Mutations in a minibinder against a colicin-like immunity protein

The target is the self-protective colicin-like immunity protein from Burkholderiaceae: MKDSEIDYVLVKEKLLSVLDRYKDVLDGETLDSVEHFIAHDEYEMAYEGLFIELMKIHFNPSDIDMNVYLKIGEILNLDKESIFDSEFWVHLTEYVKGVYNV

The starting binder has 82 residues: MKEKLLSIVKNPNSTFEELMELVKEIDANPDKPIPLTYQERRRLAMKAIDLYDIYVAKHGEPTEEAQEILAIARRVVMRAKQ

The site on the target combines a helical surface, including Glu29, Thr30, Ser33, His36, Phe37, His40, Met45 and Glu53, with loop residues Glu42 and Glu81 through Asp85. The binder meets it mainly with its third and fourth helices. All structures and binding effects described here are computed, and none is measured. Mutations are always in the binder, and each design is built on and compared with the best one so far, called the baseline.

Design 1 changes tyrosine 38 to leucine, glutamine 39 to glutamate and alanine 80 to asparagine. It underperforms the starting binder in silico. In helix 3, Tyr38 rests against target Ile52 and Phe84 and hydrogen bonds to Glu53. Leucine has no hydroxyl for that bond and lies against target Phe84 and Asp85. Glu39 puts a negative charge near target Glu29, and loop position 80 loses its backbone hydrogen bond with target Ile83. Any of these could contribute, and the starting binder remains the baseline.

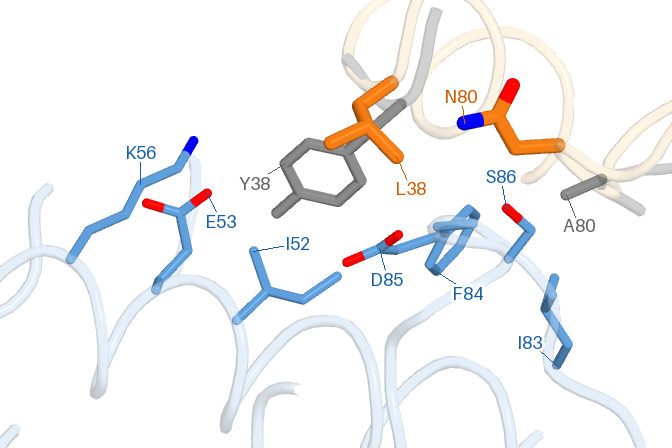
Tyrosine 38 to leucine and alanine 80 to asparagine, with old side chains in gray, new ones in orange and target residues, including Ile52, Glu53, Ile83 and Phe84, in blue. The close-ups each come from a single predicted structure, whose polar contacts are dashed; some don't hold up in repeat predictions, and the text doesn't count them.

Design 2 changes alanine 45 to isoleucine, methionine 46 to glutamine and arginine 74 to asparagine, a set expected to hurt badly. In the baseline, Ala45 sits against target Phe37 and Phe84, Met46 lies along target Asp32, Ser33 and His36, and Arg74 forms a salt bridge with target Glu42. The mutant cannot be placed reliably on the target, so its contacts are unknown. Crowding, a lost nonpolar surface and a lost charge pair are all possible causes.

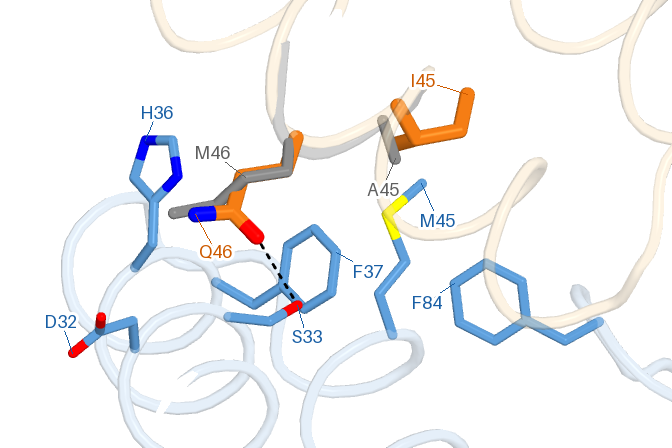
Methionine 46 to glutamine and alanine 45 to isoleucine, with target Ser33, His36, Phe37 and Phe84.

Design 3 changes isoleucine 49 to leucine, and it outperforms the baseline in silico. Both side chains reach from helix 3 to target His36, Phe37 and His40. Leucine branches farther from the backbone and generally suits a helix better, so it may fit this aromatic patch more comfortably. Elsewhere, binder Arg41 gains a hydrogen bond to the backbone of target Phe84 and binder Val77 meets that same residue, while binder Arg79 loses its salt bridge to target Glu81. Leu49 is carried forward.

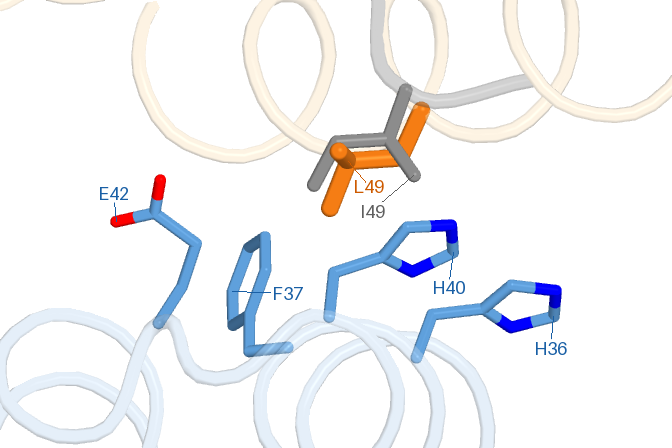
Isoleucine 49 to leucine, with target His36, Phe37, His40 and Glu42.

In design 4, aspartate 53 to asparagine is expected to hurt a great deal. Both residues hydrogen bond from helix 3 to target His40, so that contact does not explain the difference. They are nearly the same size, which points to charge: a carboxylate may be the stronger partner, particularly if the histidine is protonated. Other contacts also shift, including loss of the bond from binder Arg41 to target Phe84. Asp53 stays.

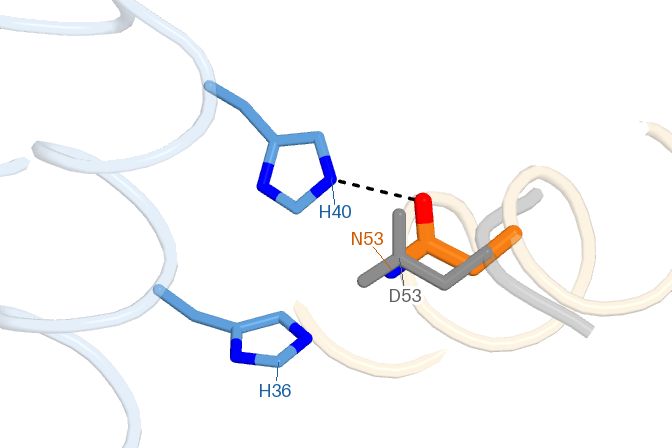
Aspartate 53 to asparagine, with target His36 and His40.

Design 5 combines leucine 49 to histidine, tyrosine 52 to leucine and aspartate 53 to serine. In silico it underperforms by a wide margin. His49 keeps target His40 and hydrogen bonds to Glu42, but leaves His36 and Phe37. Leu52 gives up the tyrosine's contact with target His40, while Ser53 keeps the hydrogen bond there without the charge. Poorer cover of the aromatic patch and the missing carboxylate are both plausible costs.

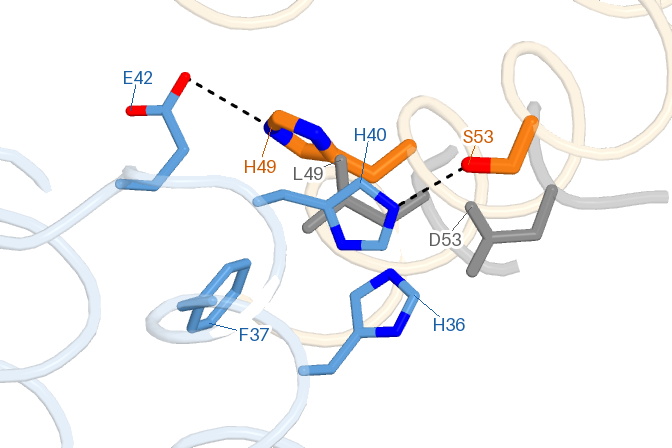
Leucine 49 to histidine and aspartate 53 to serine, with target His36, Phe37, His40 and Glu42.

Design 6 combines glutamate 40 to glutamine, arginine 41 to lysine and valine 77 to isoleucine. Together they are expected to help. In helix 4, Val77 touches only target Phe84, whereas the larger isoleucine also reaches Ile83. Lys41 preserves the arginine's packing and hydrogen bond with target Phe84, and binder position 40 has no lasting contact in either form. Fuller cover of the hydrophobic loop is a reasonable explanation, though no mutation is tested alone. All three join the baseline.

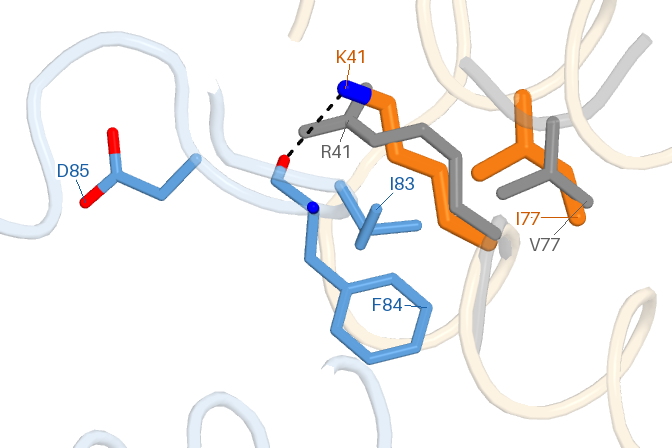
Arginine 41 to lysine and valine 77 to isoleucine, with target Ile83, Phe84 and Asp85.

Design 7, with lysine 41 to methionine, arginine 42 to threonine and glutamine 82 to valine, underperforms in silico. From helix 3, Arg42 forms salt bridges with target Glu29 and Glu53, hydrogen bonds to Thr30 and leans on Ser33 and Phe37. The short, neutral threonine touches only target Phe84. Met41 stays against Phe84 but cannot donate a side-chain hydrogen bond, and Val82, at the binder's end, makes no lasting contact. The lost polar interactions probably outweigh new packing by binder Lys81 on the target loop.

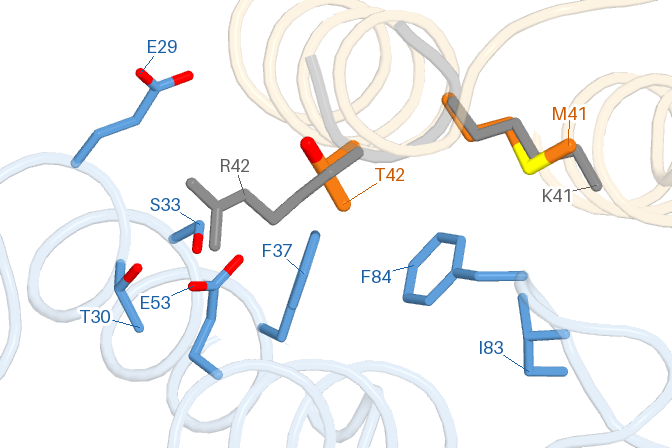
Arginine 42 to threonine and lysine 41 to methionine, with target Glu29, Thr30, Glu53 and Phe84.

Design 8 changes aspartate 50 to glutamine, isoleucine 54 to glutamine and isoleucine 69 to asparagine. It comes out about level with the baseline in silico. Asp50, in helix 3, hydrogen bonds to target His36, which glutamine only grazes. Binder positions 54 and 69 have no stable contact before or after. Either the bond matters little or small packing gains elsewhere offset it. The baseline is unchanged.

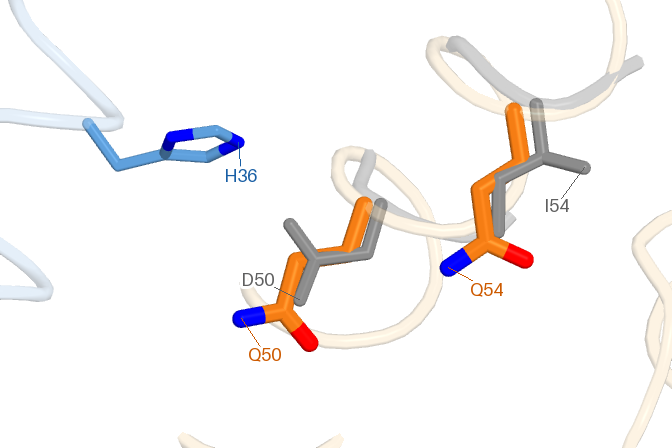
Aspartate 50 to glutamine and isoleucine 54 to glutamine, with target His36.

Design 9 joins aspartate 50 to glutamine with proline 62 to alanine and leucine 70 to valine, and is expected to make little difference. The bond to target His36 again disappears. Binder position 62 lies in a loop with no steady hold on the target, and Val70 in helix 4 just brushes target Glu42. None of these is kept.

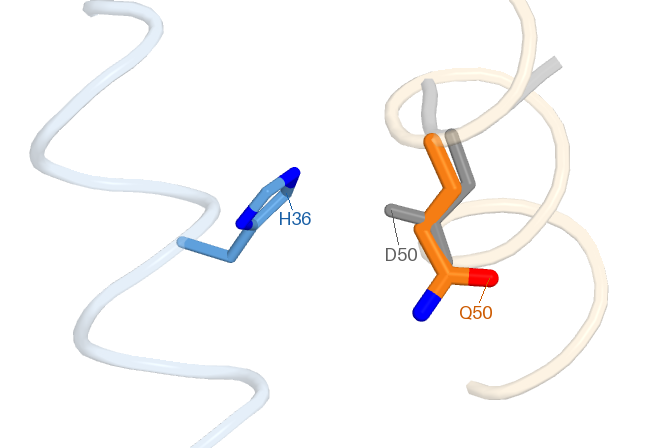
Aspartate 50 to glutamine, beside target His36.

Design 10 changes leucine 49 to isoleucine, isoleucine 77 to valine and methionine 78 to lysine. It underperforms heavily in silico. Ile49 keeps the same target neighbors, although design 3 favors leucine there. Val77 and Lys78 both lose contact with target Ile83, and the lysine gains a salt bridge to target Glu81. That charge pair apparently cannot make up for the poorer hydrophobic fit.

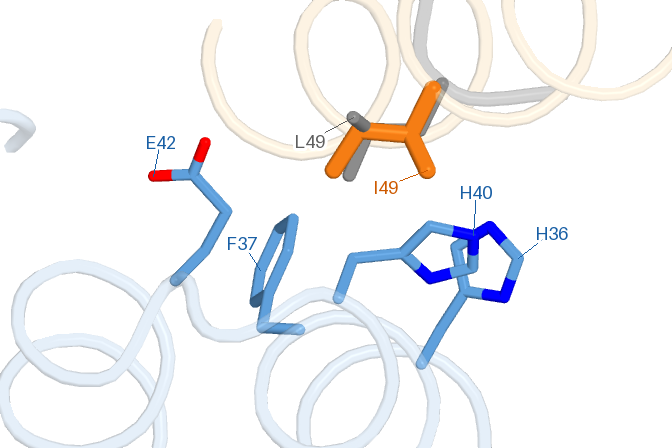
Leucine 49 to isoleucine, with target His36, Phe37, His40 and Glu42.

Design 11 is leucine 70 to valine alone, and it roughly matches the baseline in silico. Leucine has no lasting target contact and valine only skims target Glu42, consistent with a tolerant position at the rim of the interface. Leu70 stays.

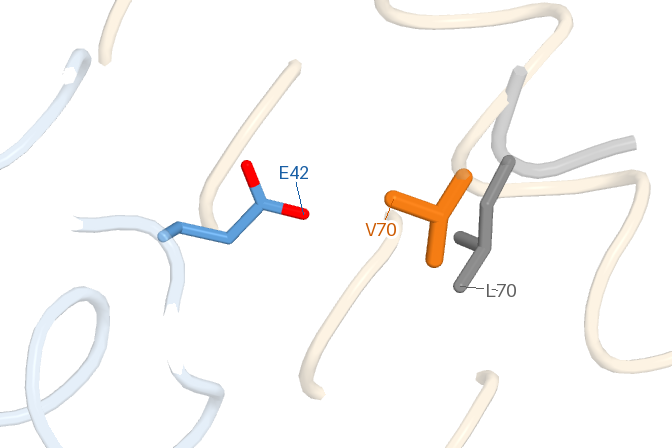
Leucine 70 to valine, with target Glu42.

Design 12 changes lysine 41 to glutamate, leucine 49 to threonine and aspartate 53 to glutamine. The combination is expected to hurt severely. Glu41 still touches target Phe84 but loses the hydrogen bond to its backbone, and brings negative charge to an acidic site. Thr49 hydrogen bonds to target His36 and keeps Phe37 and His40, though with less nonpolar surface than leucine offers. Gln53 retains the bond to target His40 but is neutral. Each is a plausible liability, and their shares cannot be separated.

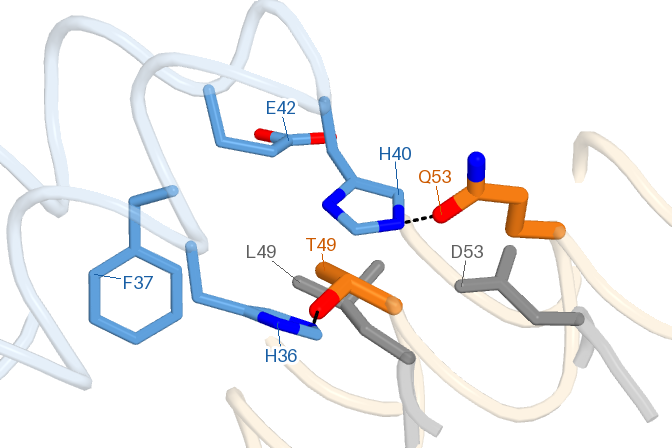
Leucine 49 to threonine and aspartate 53 to glutamine, with target His36, Phe37, His40 and Glu42.

With aspartate 53 to asparagine, isoleucine 77 to phenylalanine and methionine 78 to valine, design 13 greatly underperforms in silico. Asn53 keeps its contacts with target His40, but design 4 suggests that this mutation could explain much of the drop. Phe77, despite its size, leaves target Phe84 and only grazes Met45 and Ile83. The shorter Val78 holds target Glu81 and loses Ile83, which may add to the cost.

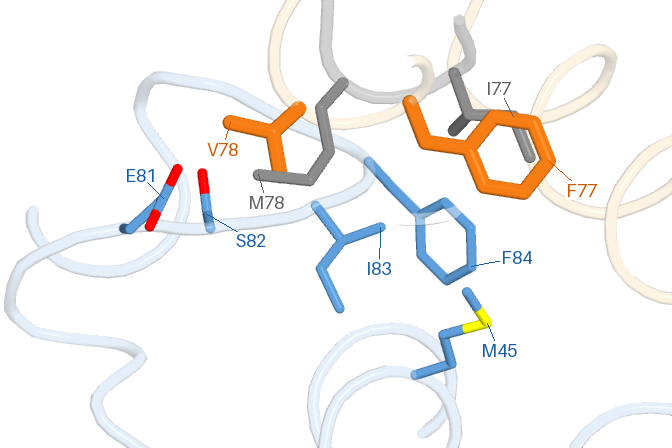
Methionine 78 to valine and isoleucine 77 to phenylalanine, with target Met45, Glu81, Ile83 and Phe84.

Design 14 changes arginine 42 to valine, aspartate 50 to asparagine and glutamine 82 to alanine, which is expected to hurt. Val42 sits against target Phe37 and Phe84 but cannot replace the arginine's links to Glu29, Thr30 and Glu53. Asn50 preserves the hydrogen bond to target His36, and Ala82 gives up only glancing contacts. As in design 7, losing the arginine is the likeliest cause, though it is not isolated.

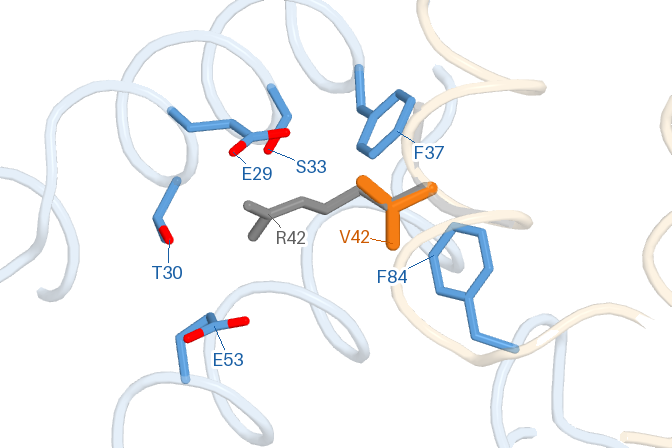
Arginine 42 to valine, with target Glu29, Thr30, Phe37, Glu53 and Phe84.

Design 15 combines serine 7 to alanine, isoleucine 77 to valine and methionine 78 to lysine. It underperforms in silico. Binder position 7, in helix 1, makes no stable contact either way. Val77 and Lys78 again let go of target Ile83 while the lysine pairs with target Glu81. The drop is smaller than in design 10, which shares these two mutations, suggesting that keeping Leu49 limits the damage.

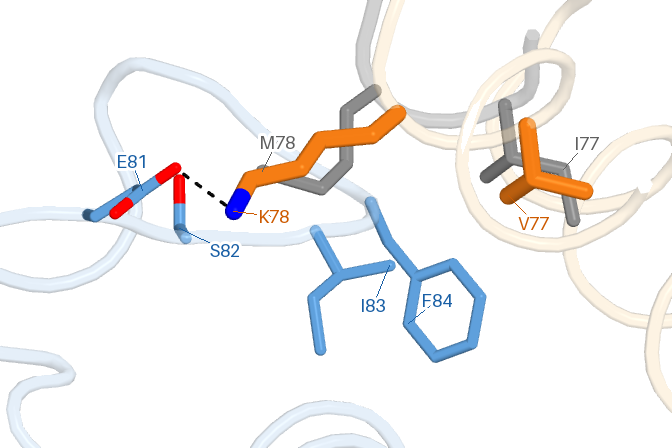
Methionine 78 to lysine and isoleucine 77 to valine, with target Glu81, Ser82, Ile83 and Phe84.

Design 16 is aspartate 50 to glutamine alone, and is expected to be about neutral. The hydrogen bond to target His36 fades to a light touch, while binder Met46 trades target Phe37 for Asp32. Together with designs 8 and 9, this suggests the bond is dispensable. Asp50 stays.

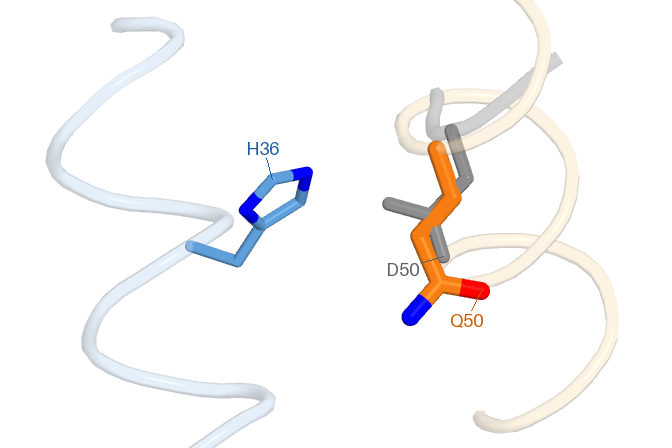
Aspartate 50 to glutamine, with target His36.

The best design overall is design 6, which far outperforms the starting binder in silico and has a confidently predicted interface. It carries glutamate 40 to glutamine, arginine 41 to lysine, isoleucine 49 to leucine and valine 77 to isoleucine.

Its sequence is: MKEKLLSIVKNPNSTFEELMELVKEIDANPDKPIPLTYQQKRRLAMKALDLYDIYVAKHGEPTEEAQEILAIARRVIMRAKQ

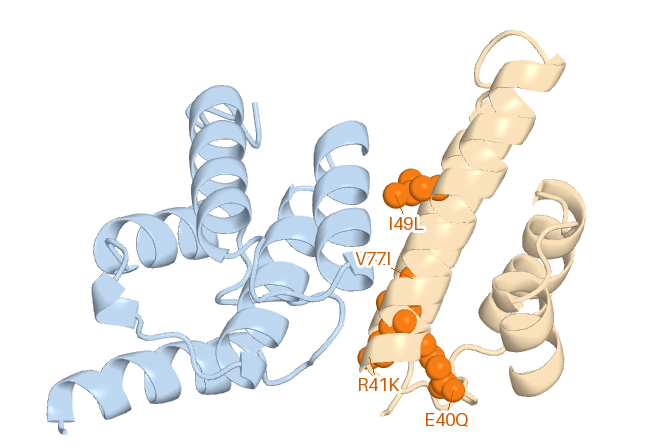
The whole final complex, with the target in pale blue, the binder in pale orange and side chains that differ from the start as orange spheres.

The predictions favor a binder that covers this target's aromatic and nonpolar patches and places specific charges beside them. The clearest preferences, each supported by a single mutation, are leucine at binder position 49, against target His36, Phe37 and His40, and negatively charged aspartate at position 53, beside target His40. Every design with a neutral residue at 53 fares far worse, even though the hydrogen bond survives.

With less certainty, since the mutations come in groups, the predictions favor arginine at binder position 42 between target Glu29 and Glu53, and lysine or arginine at 41 for the backbone of target Phe84. They also favor isoleucine at 77 and methionine at 78 over target Ile83, and keeping binder Tyr38, Ala45, Met46 and Arg74. Binder position 50 tolerates glutamine, and 70 tolerates valine. The changes to avoid in the binder appear to be new acidic residues at 39 or 41, short neutral ones at 42, polar ones at 49, and any at 77 or 78 that uncover target Ile83, even in exchange for a salt bridge.